Student: What surface does this nanobody cover on its target, an antibiotic biosynthesis monooxygenase from Bacteroidota?

Target: MKKLTIVAKLKAQKGKESETRKALEALIPITLKEEGCLEYRLHVNTDNEGEFMFYENWTSHDLWQKHMNNTHLQDFVAKMDQFVDGDIDLSTWFEG

Starting nanobody: QVQLVESGGGSVQAGGSLRLSCAASGNLSNFLIMGWFRQGPGKEREGVASIGVSGGNTYYTDSVKGRFTISQDNAKNTIYLQMNSLKPEDTAMYFCAGLYSYPLGSNYYRYYLYWGRGTQVTVSS

In silico complex, binder last:
């Protein structure tokens, strides 16, 4: 399978920017140890410090799907409506 | 907009069984992952089970492994949670959730997370 690129964007609720950033940052060291994770980097929007983007690269779609089923991802998802505004905007890409 | 509607909740004695359903307004094949979350009295919401729709890979939290089974029926655009050997600690509001895909081009997709409103499960001793 081709290397899979993920762009995942989300926005913090007003006043929850720091809490959201901390929750996202906590995912990084765990995810980097997962099988198939090649890159997992958090970005902040240049115009809105409460808008975040993960840039991710995985060796395969299957291993990324396993990551999405991981406990710390499920724990994040279970609580995200407390500090994230709206849904996660998540897209997948192949290198062109 | 995609909608997820849970059903099948109710009251049951410990040791009993229930089957939850989550009917999607969109085609199941457009979901990457679907799953069940629950929130018990005074507790935070937690993941229970999930399924990778195209690959069939499943995940279960430790407390339900061996008792609960997640499955899908693409013809009915529905996922199920079969809950056996129910315990009072399984009492919770159960939520369906899923990552739904939208095509952006020939090789590109965008995923959005959708939640159902939940169905109550109560297990009495």
């Amino acid at each position: 399978m081709k290397k899979l690129t993920i762009v995942a964007k989300l926005k913090a609720q007003k006043g929850k920017e720091s809490e959201t950033r901390k929750a996202l940052e906590a995912l990084i060291p765990i995810t980097l140890k997962e099988e198939g994770c090649l890159e997992y980097r958090l970005h902040v929007n240049t115009d809105n410090e409460g808008e975040f983007m993960f840039y991710e690269n995985w060796t395969s779609h299957d291993l990324w799907q396993k990551h999405m089923n991981n406990t710390h991802l499920q724990d994040f998802v279970a609580k995200m409506d407390q500090f994230v505004d709206g849904d996660i905007d998540l897209s997948t890409w192949f290198e062109g | 907009q995609v909608q997820l509607v849970e059903s099948g909740g109710g009251s049951v004695q410990a040791g009993g069984s229930l089957r939850l359903s989550c009917a999607a307004s969109g085609n199941l094949s457009n979901f990457l992952i679907m799953g069940w979350f629950r929130q018990g009295p005074g507790k935070e919401r937690e993941g229970v089970a999930s399924i990778g729709v195209s690959g069939g890979n499943t995940y279960y939290t430790d407390s339900v492994k061996g008792r609960f089974t997640i499955s899908q029926d693409n013809a009915k655009n529905t996922i199920y949670l079969q809950m056996n050997s129910l315990k009072p600690e399984d009492t919770a509001m159960y939520f369906c959730a899923g990552l739904y895909s939208y095509p952006l081009g020939s090789n590109y997709y965008r995923y959005y997370l959708y939640w159902g409103r939940g169905t109550q499960v109560t297990v009495s001793s």

Tutor: It covers a helical stretch, roughly W64 to D81 of the target, and the neighboring strand around D89 to T92. Numbering is sequential along each chain, with no antibody scheme. All structures and binding effects here are computed rather than measured, and may be mistaken.

Student: The first step pairs two binder swaps, G52S and Y108T. G52 in CDR2 grazes the target's Q65 and N69, and Y108 in CDR3 grazes its T92 and W93. Do they help or hurt?

Tutor: They are predicted to help, and both stay. S52 remains marginal, and T108 lies lightly against the target's L90 and S91. The binder's N57 gains a backbone hydrogen bond to target N69, so CDR2 may settle better, but neither swap can take sole credit.

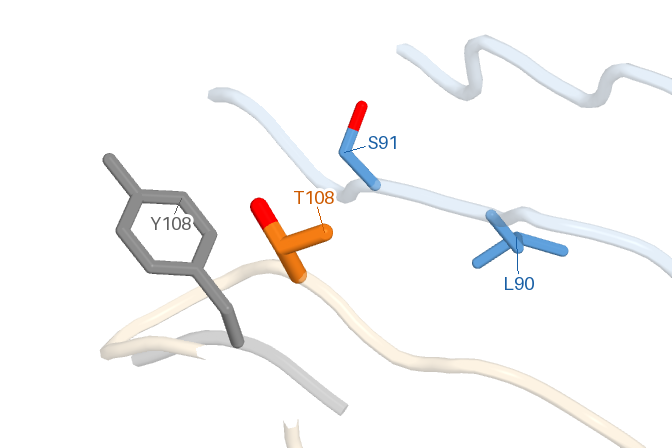
Y108T near target L90 and S91, with the old binder overlaid on the new pose: old side chain gray, new one orange, target residues blue. In every panel, a dashed line is a polar contact in that particular model; some don't hold up in repeat predictions, and the text doesn't count them.

Student: How would S52N change engagement, given that the serine only brushes the target's Q65 and N69?

Tutor: Modelled engagement is essentially unchanged, so serine stays. Asparagine brushes the same pair while contacts elsewhere come and go, suggesting it adds nothing useful.

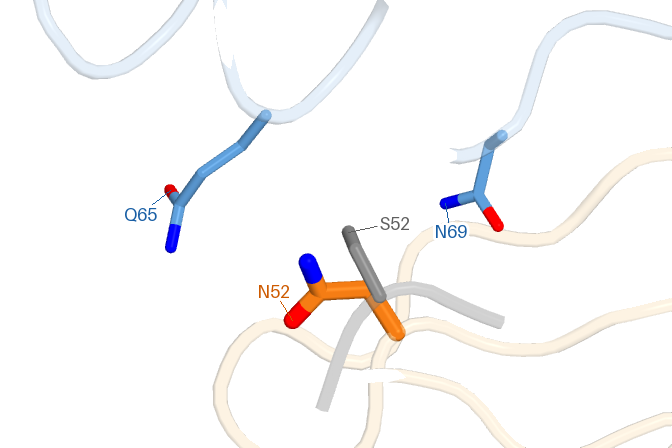
S52N beside target Q65 and N69.

Student: L113 in CDR3 rests against the target's V77 and M80. What does L113Y do to affinity?

Tutor: It raises predicted affinity and is kept. Tyrosine touches the same two residues, while the binder's Y111 gains a backbone pairing with target L90 and contact with T92. Some CDR2 contacts go. Perhaps the ring covers this hydrophobic patch better and steadies CDR3.

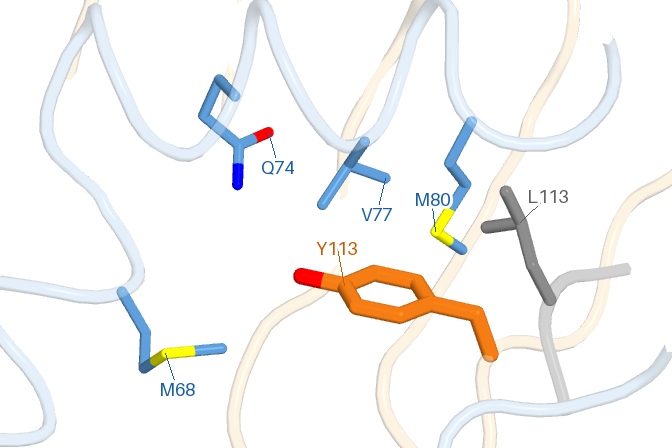
L113Y with target M68, Q74, V77 and M80.

Student: I33 in CDR1 lies against the target's M68 and N69, while T58 in CDR2 has no steady contact. Do I33R and T58S help or hurt?

Tutor: They hurt badly in the prediction and are dropped. R33 keeps both contacts and even hydrogen-bonds to N69, while S58 stays out of contact. The binder's F37 loses target Q74. A long, charged side chain beside methionine is the likelier problem, though it isn't isolated.

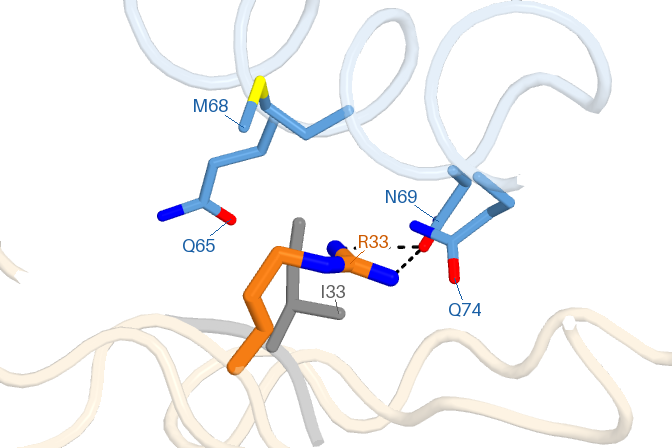
I33R with target Q65, M68, N69 and Q74.

Student: In CDR3, R110 forms a salt bridge with the target's D89. Y111 touches its W64, L90 and T92, and pairs backbones with L90. How would R110P and Y111E change engagement?

Tutor: They greatly weaken predicted engagement, and neither stays. The model cannot place this binder reliably, so I can only reason from chemistry. Proline removes the positive charge and may distort the strand pairing, while glutamate brings a negative charge to a largely hydrophobic site.

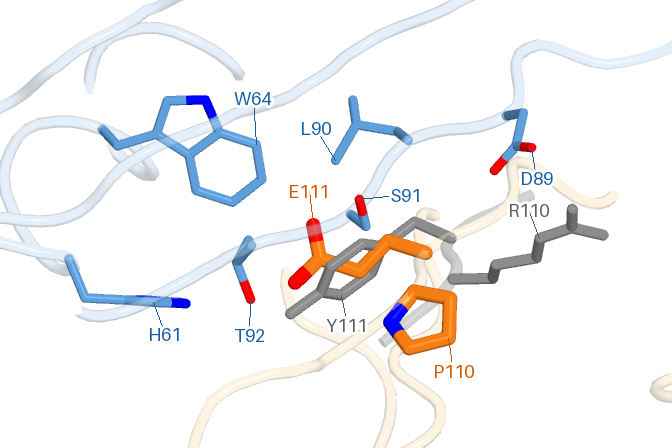
R110P and Y111E with target H61, W64 and D89 through T92.

Student: What do I33L and Y59I do to affinity? I33 touches the target's M68 and N69, and Y59 in CDR2 leans on and hydrogen-bonds to its T71.

Tutor: They raise predicted affinity, and both join the best design so far. L33 preserves the contacts of isoleucine. I59 gives up the hydrogen bond but lies along the target's N69, N70 and T71. A compact side chain may fit this turn more snugly, though either swap could be responsible.

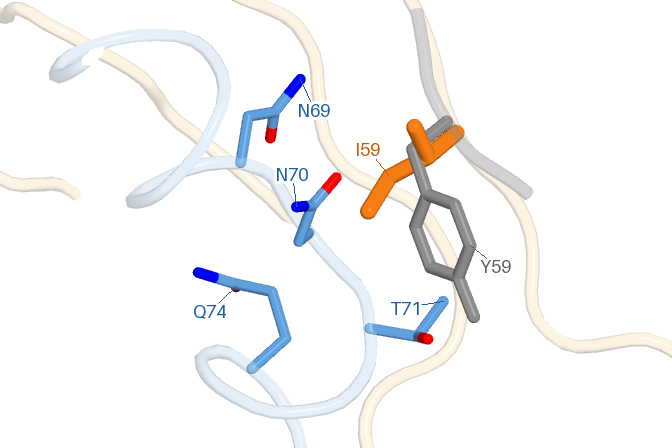
Y59I with target N69, N70, T71 and Q74.

Student: Y109 pairs its backbone with the target's T92, and R110 bridges to its D89. Do Y109T and R110K help or hurt?

Tutor: They help, by the prediction, and both are carried forward. T109 keeps the pairing and K110 the salt bridge. The binder's N107 now pairs backbones with target F94, and its T108 meets W93. Threonine favors strands, so it may encourage this longer pairing, although lysine could contribute too.

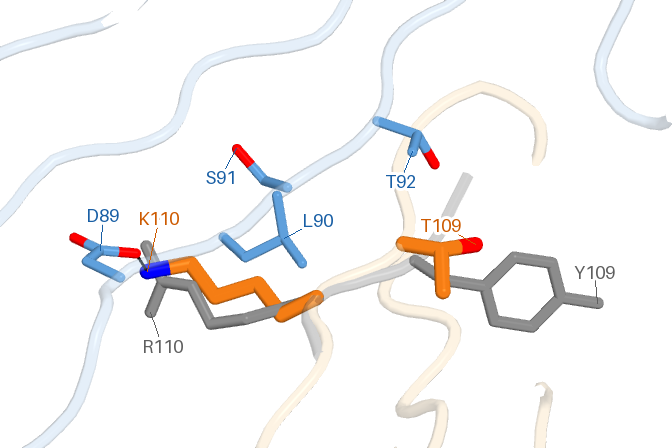
Y109T and R110K along target D89, L90, S91 and T92.

Student: N57 in CDR2 has a backbone hydrogen bond to the target's N69. Y111 keeps its contacts and now also hydrogen-bonds to target H61. How would N57H and Y111W change engagement?

Tutor: Computed engagement weakens sharply, so both are discarded. H57 only skims N69. W111 reaches the target's M68 but loses H61 and T92, and its backbone partner shifts from L90 to I88. The larger ring may pull the strand out of register, though the lost N69 bond could also matter.

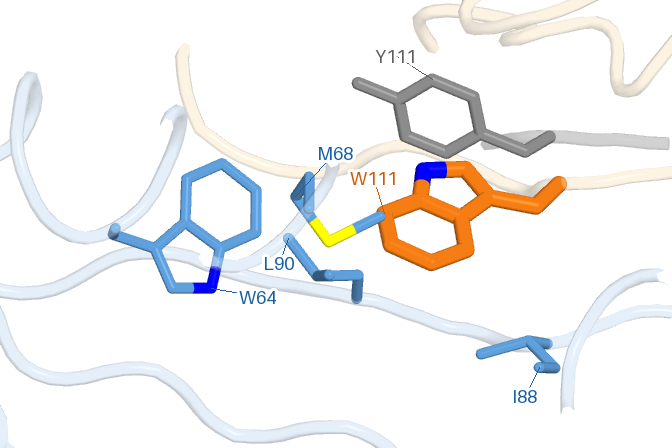
Y111W with target W64, M68, I88 and L90, the old binder overlaid on the new pose.

Student: L33 sits against the target's M68 and N69, and T108 against its W93. What do L33A and T108S do to affinity?

Tutor: They lower predicted affinity steeply and are dropped. S108 still meets W93, but A33 loses M68 and hardly reaches N69. That points toward a gap left by alanine, which new M68 contacts from the binder's L32 and L99 apparently cannot make up for.

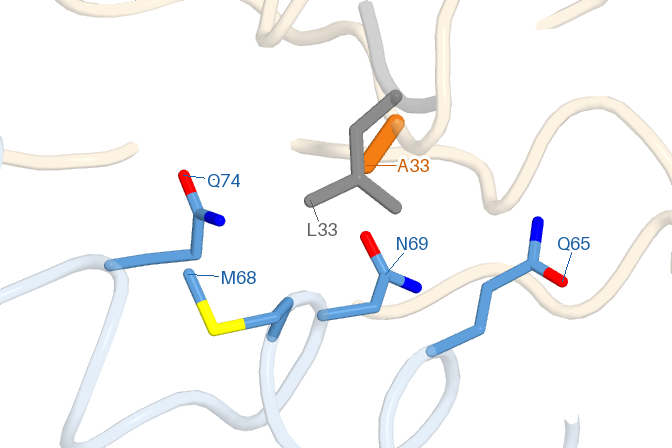
L33A with target Q65, M68, N69 and Q74.

Student: Do L33S and I51Y help or hurt? L33 has those same contacts, and I51 in CDR2 only skims the target's N69.

Tutor: They are predicted to hurt a great deal, and neither is kept. S33 trades its packing for a hydrogen bond to target Q74, while Y51 stays peripheral. Polar bonding seems a poor substitute for hydrophobic bulk at 33, though tyrosine might also disturb CDR2.

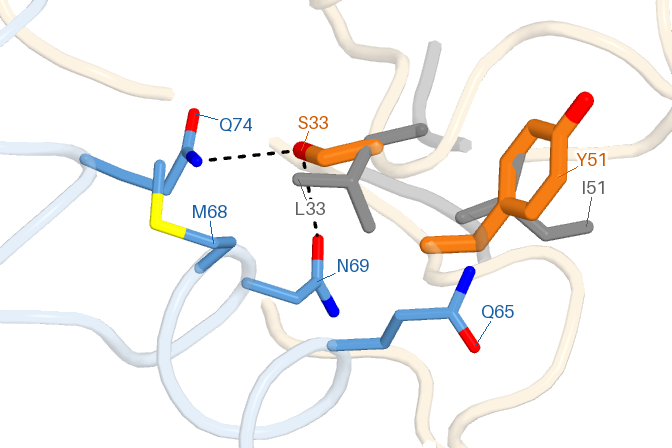
L33S and I51Y with target Q65, M68, N69 and Q74.

Student: By now S52 hydrogen-bonds to the target's N69, and Y113 to its Q74 while touching V77. How would S52R and Y113K change engagement?

Tutor: They weaken it greatly in the model, so both go. R52 lies against target Q65, losing the N69 bond. K113 still touches V77 and bonds to its backbone, but loses Q74. Long, charged side chains may suit neither site, and I can't divide the blame.

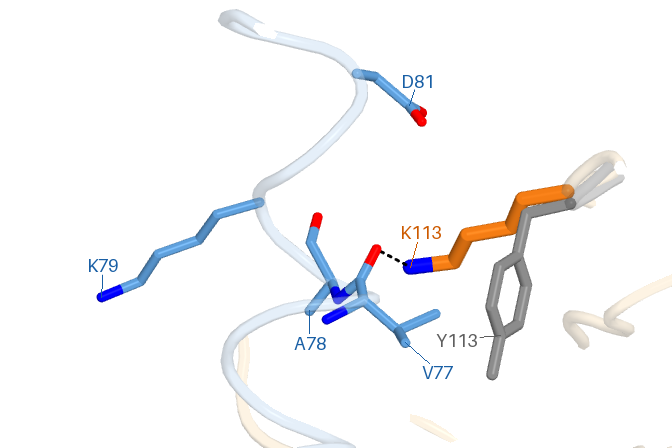
Y113K with target V77, A78, K79 and D81, the old binder overlaid on the new pose.

Student: In CDR3, S106 grazes the target's F94, while N107 touches it and pairs with its backbone. What do S106E and N107D do to affinity?

Tutor: Nothing meaningful: predicted affinity holds steady, and they aren't adopted. Both new residues keep the old contacts. Position 106 is peripheral and 107 bonds through its backbone, which probably explains why negative charges are tolerated.

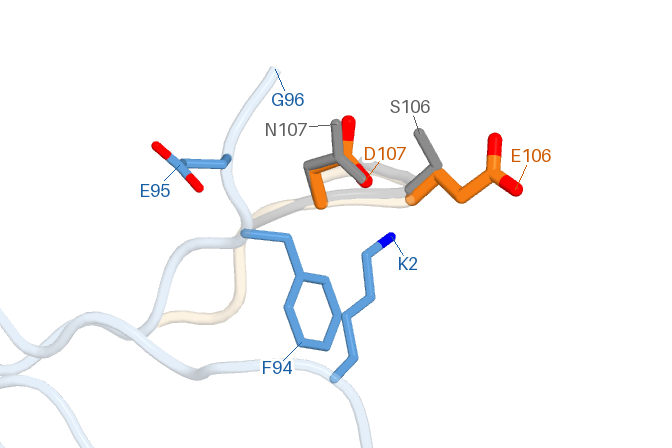
S106E and N107D with target K2, F94, E95 and G96.

Student: S54 in CDR2 brushes the target's Q65, and L99 in CDR3 rests on its L90. Do S54V and L99N help or hurt?

Tutor: The prediction is that they hurt severely, and both are dropped. No trustworthy binding arrangement emerges, so there are no new contacts to explain it. Losing a leucine-to-leucine contact is a plausible cause, but valine could also upset CDR2.

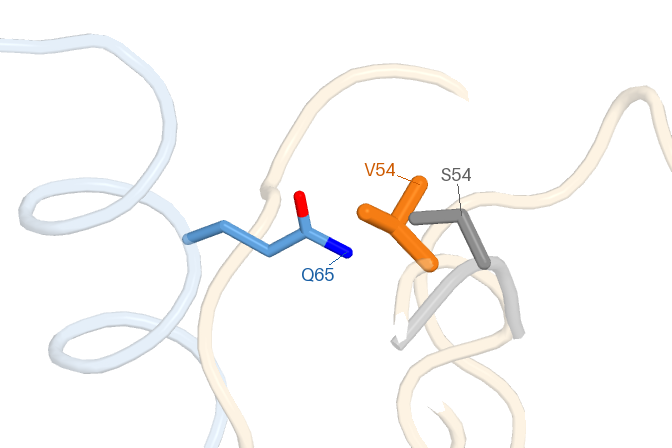
S54V near target Q65, with the variant overlaid on the earlier design's pose.

Student: S50 in CDR2 hydrogen-bonds to the target's N69 and touches its Q74. How would S50R change engagement?

Tutor: It weakens predicted engagement drastically, so serine stays. Arginine bonds to the target's N69 and T71, yet the binder's L32, F37 and S52 lose contacts with Q65, Q74 and N69, respectively. Its bulk probably pushes these neighbors away, costing more than the extra bonds supply.

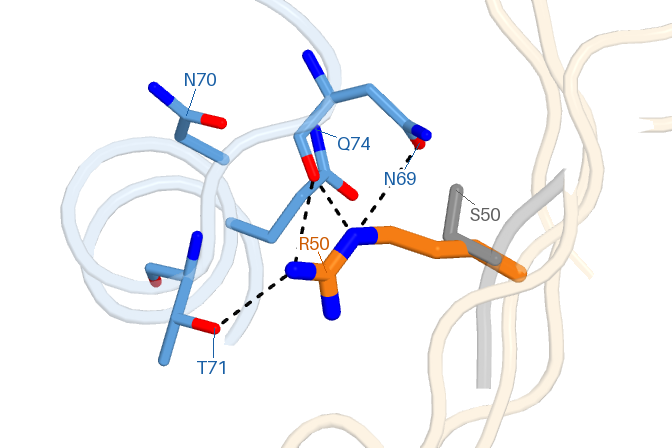
S50R with target N69, N70, T71 and Q74.

Student: What does Y111T alone do to affinity? The tyrosine ties together the target's H61, W64, L90 and T92.

Tutor: It lowers predicted affinity by a wide margin and is rejected. Threonine retains only L90, including the backbone pairing, and CDR2 loses bonds to target N69. Pairing alone seems insufficient: tyrosine probably has the right shape and hydroxyl to link helix and strand, consistent with the glutamate and tryptophan variants.

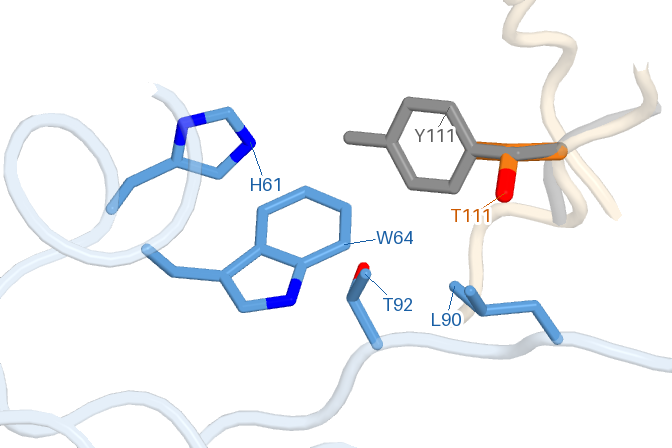
Y111T with target H61, W64, L90 and T92.

Student: Y113 bonds to the target's Q74 and touches its V77. Does Y113L help or hurt?

Tutor: It hurts in the prediction, so tyrosine stays. Leucine touches the target's V77 and M80 but cannot make the Q74 bond. Tyrosine also came out ahead earlier without that bond, so the ring itself probably contributes.

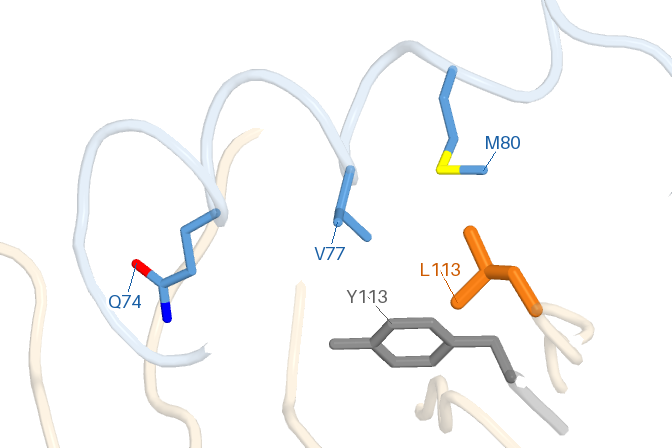
Y113L with target Q74, V77 and M80.

Student: Which design is best overall?

Tutor: The one carrying I33L, G52S, Y59I, Y108T, Y109T, R110K and L113Y. It is predicted to bind far better than the start, with a confidently modelled interface.

Final nanobody: QVQLVESGGGSVQAGGSLRLSCAASGNLSNFLLMGWFRQGPGKEREGVASISVSGGNTIYTDSVKGRFTISQDNAKNTIYLQMNSLKPEDTAMYFCAGLYSYPLGSNTTKYYYYWGRGTQVTVSS

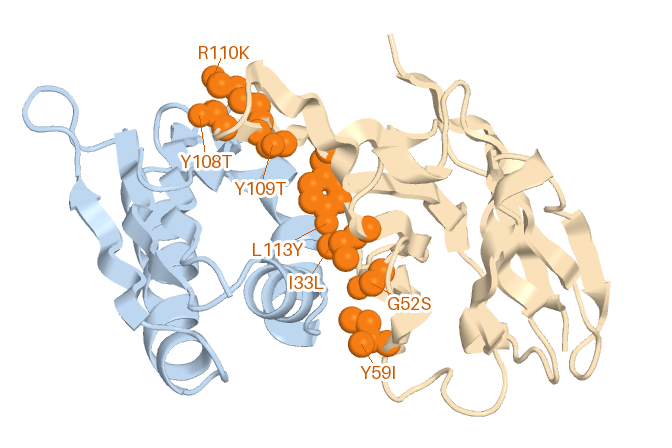
The final complex, with the target pale blue, the binder pale orange and side chains that differ from the start as orange spheres.

Student: So what does this target want from a binder?

Tutor: The predictions favor CDR3 running along the target's strand, with binder positions 107, 109 and 111 pairing backbones with F94, T92 and L90. The clearest side-chain preferences are tyrosine at 111, reaching target H61 and W64, and tyrosine at 113, over V77. With less certainty, they favor a positive charge at 110 facing target D89, and leucine at 99 against L90.

Around the target's M68 and N69, they favor a leucine-sized hydrophobic residue at binder position 33, small polar residues at 50 and 52, and possibly isoleucine at 59. The binder's framework residues F37, E44, R45 and W115 cover the target from Q74 to D81, but their preferences are untested.

The predictions argue against shrinking or charging 33, crowding 50, replacing either tyrosine, and putting proline in the paired strand. An added hydrogen bond seems a poor trade when it disrupts the surrounding fit.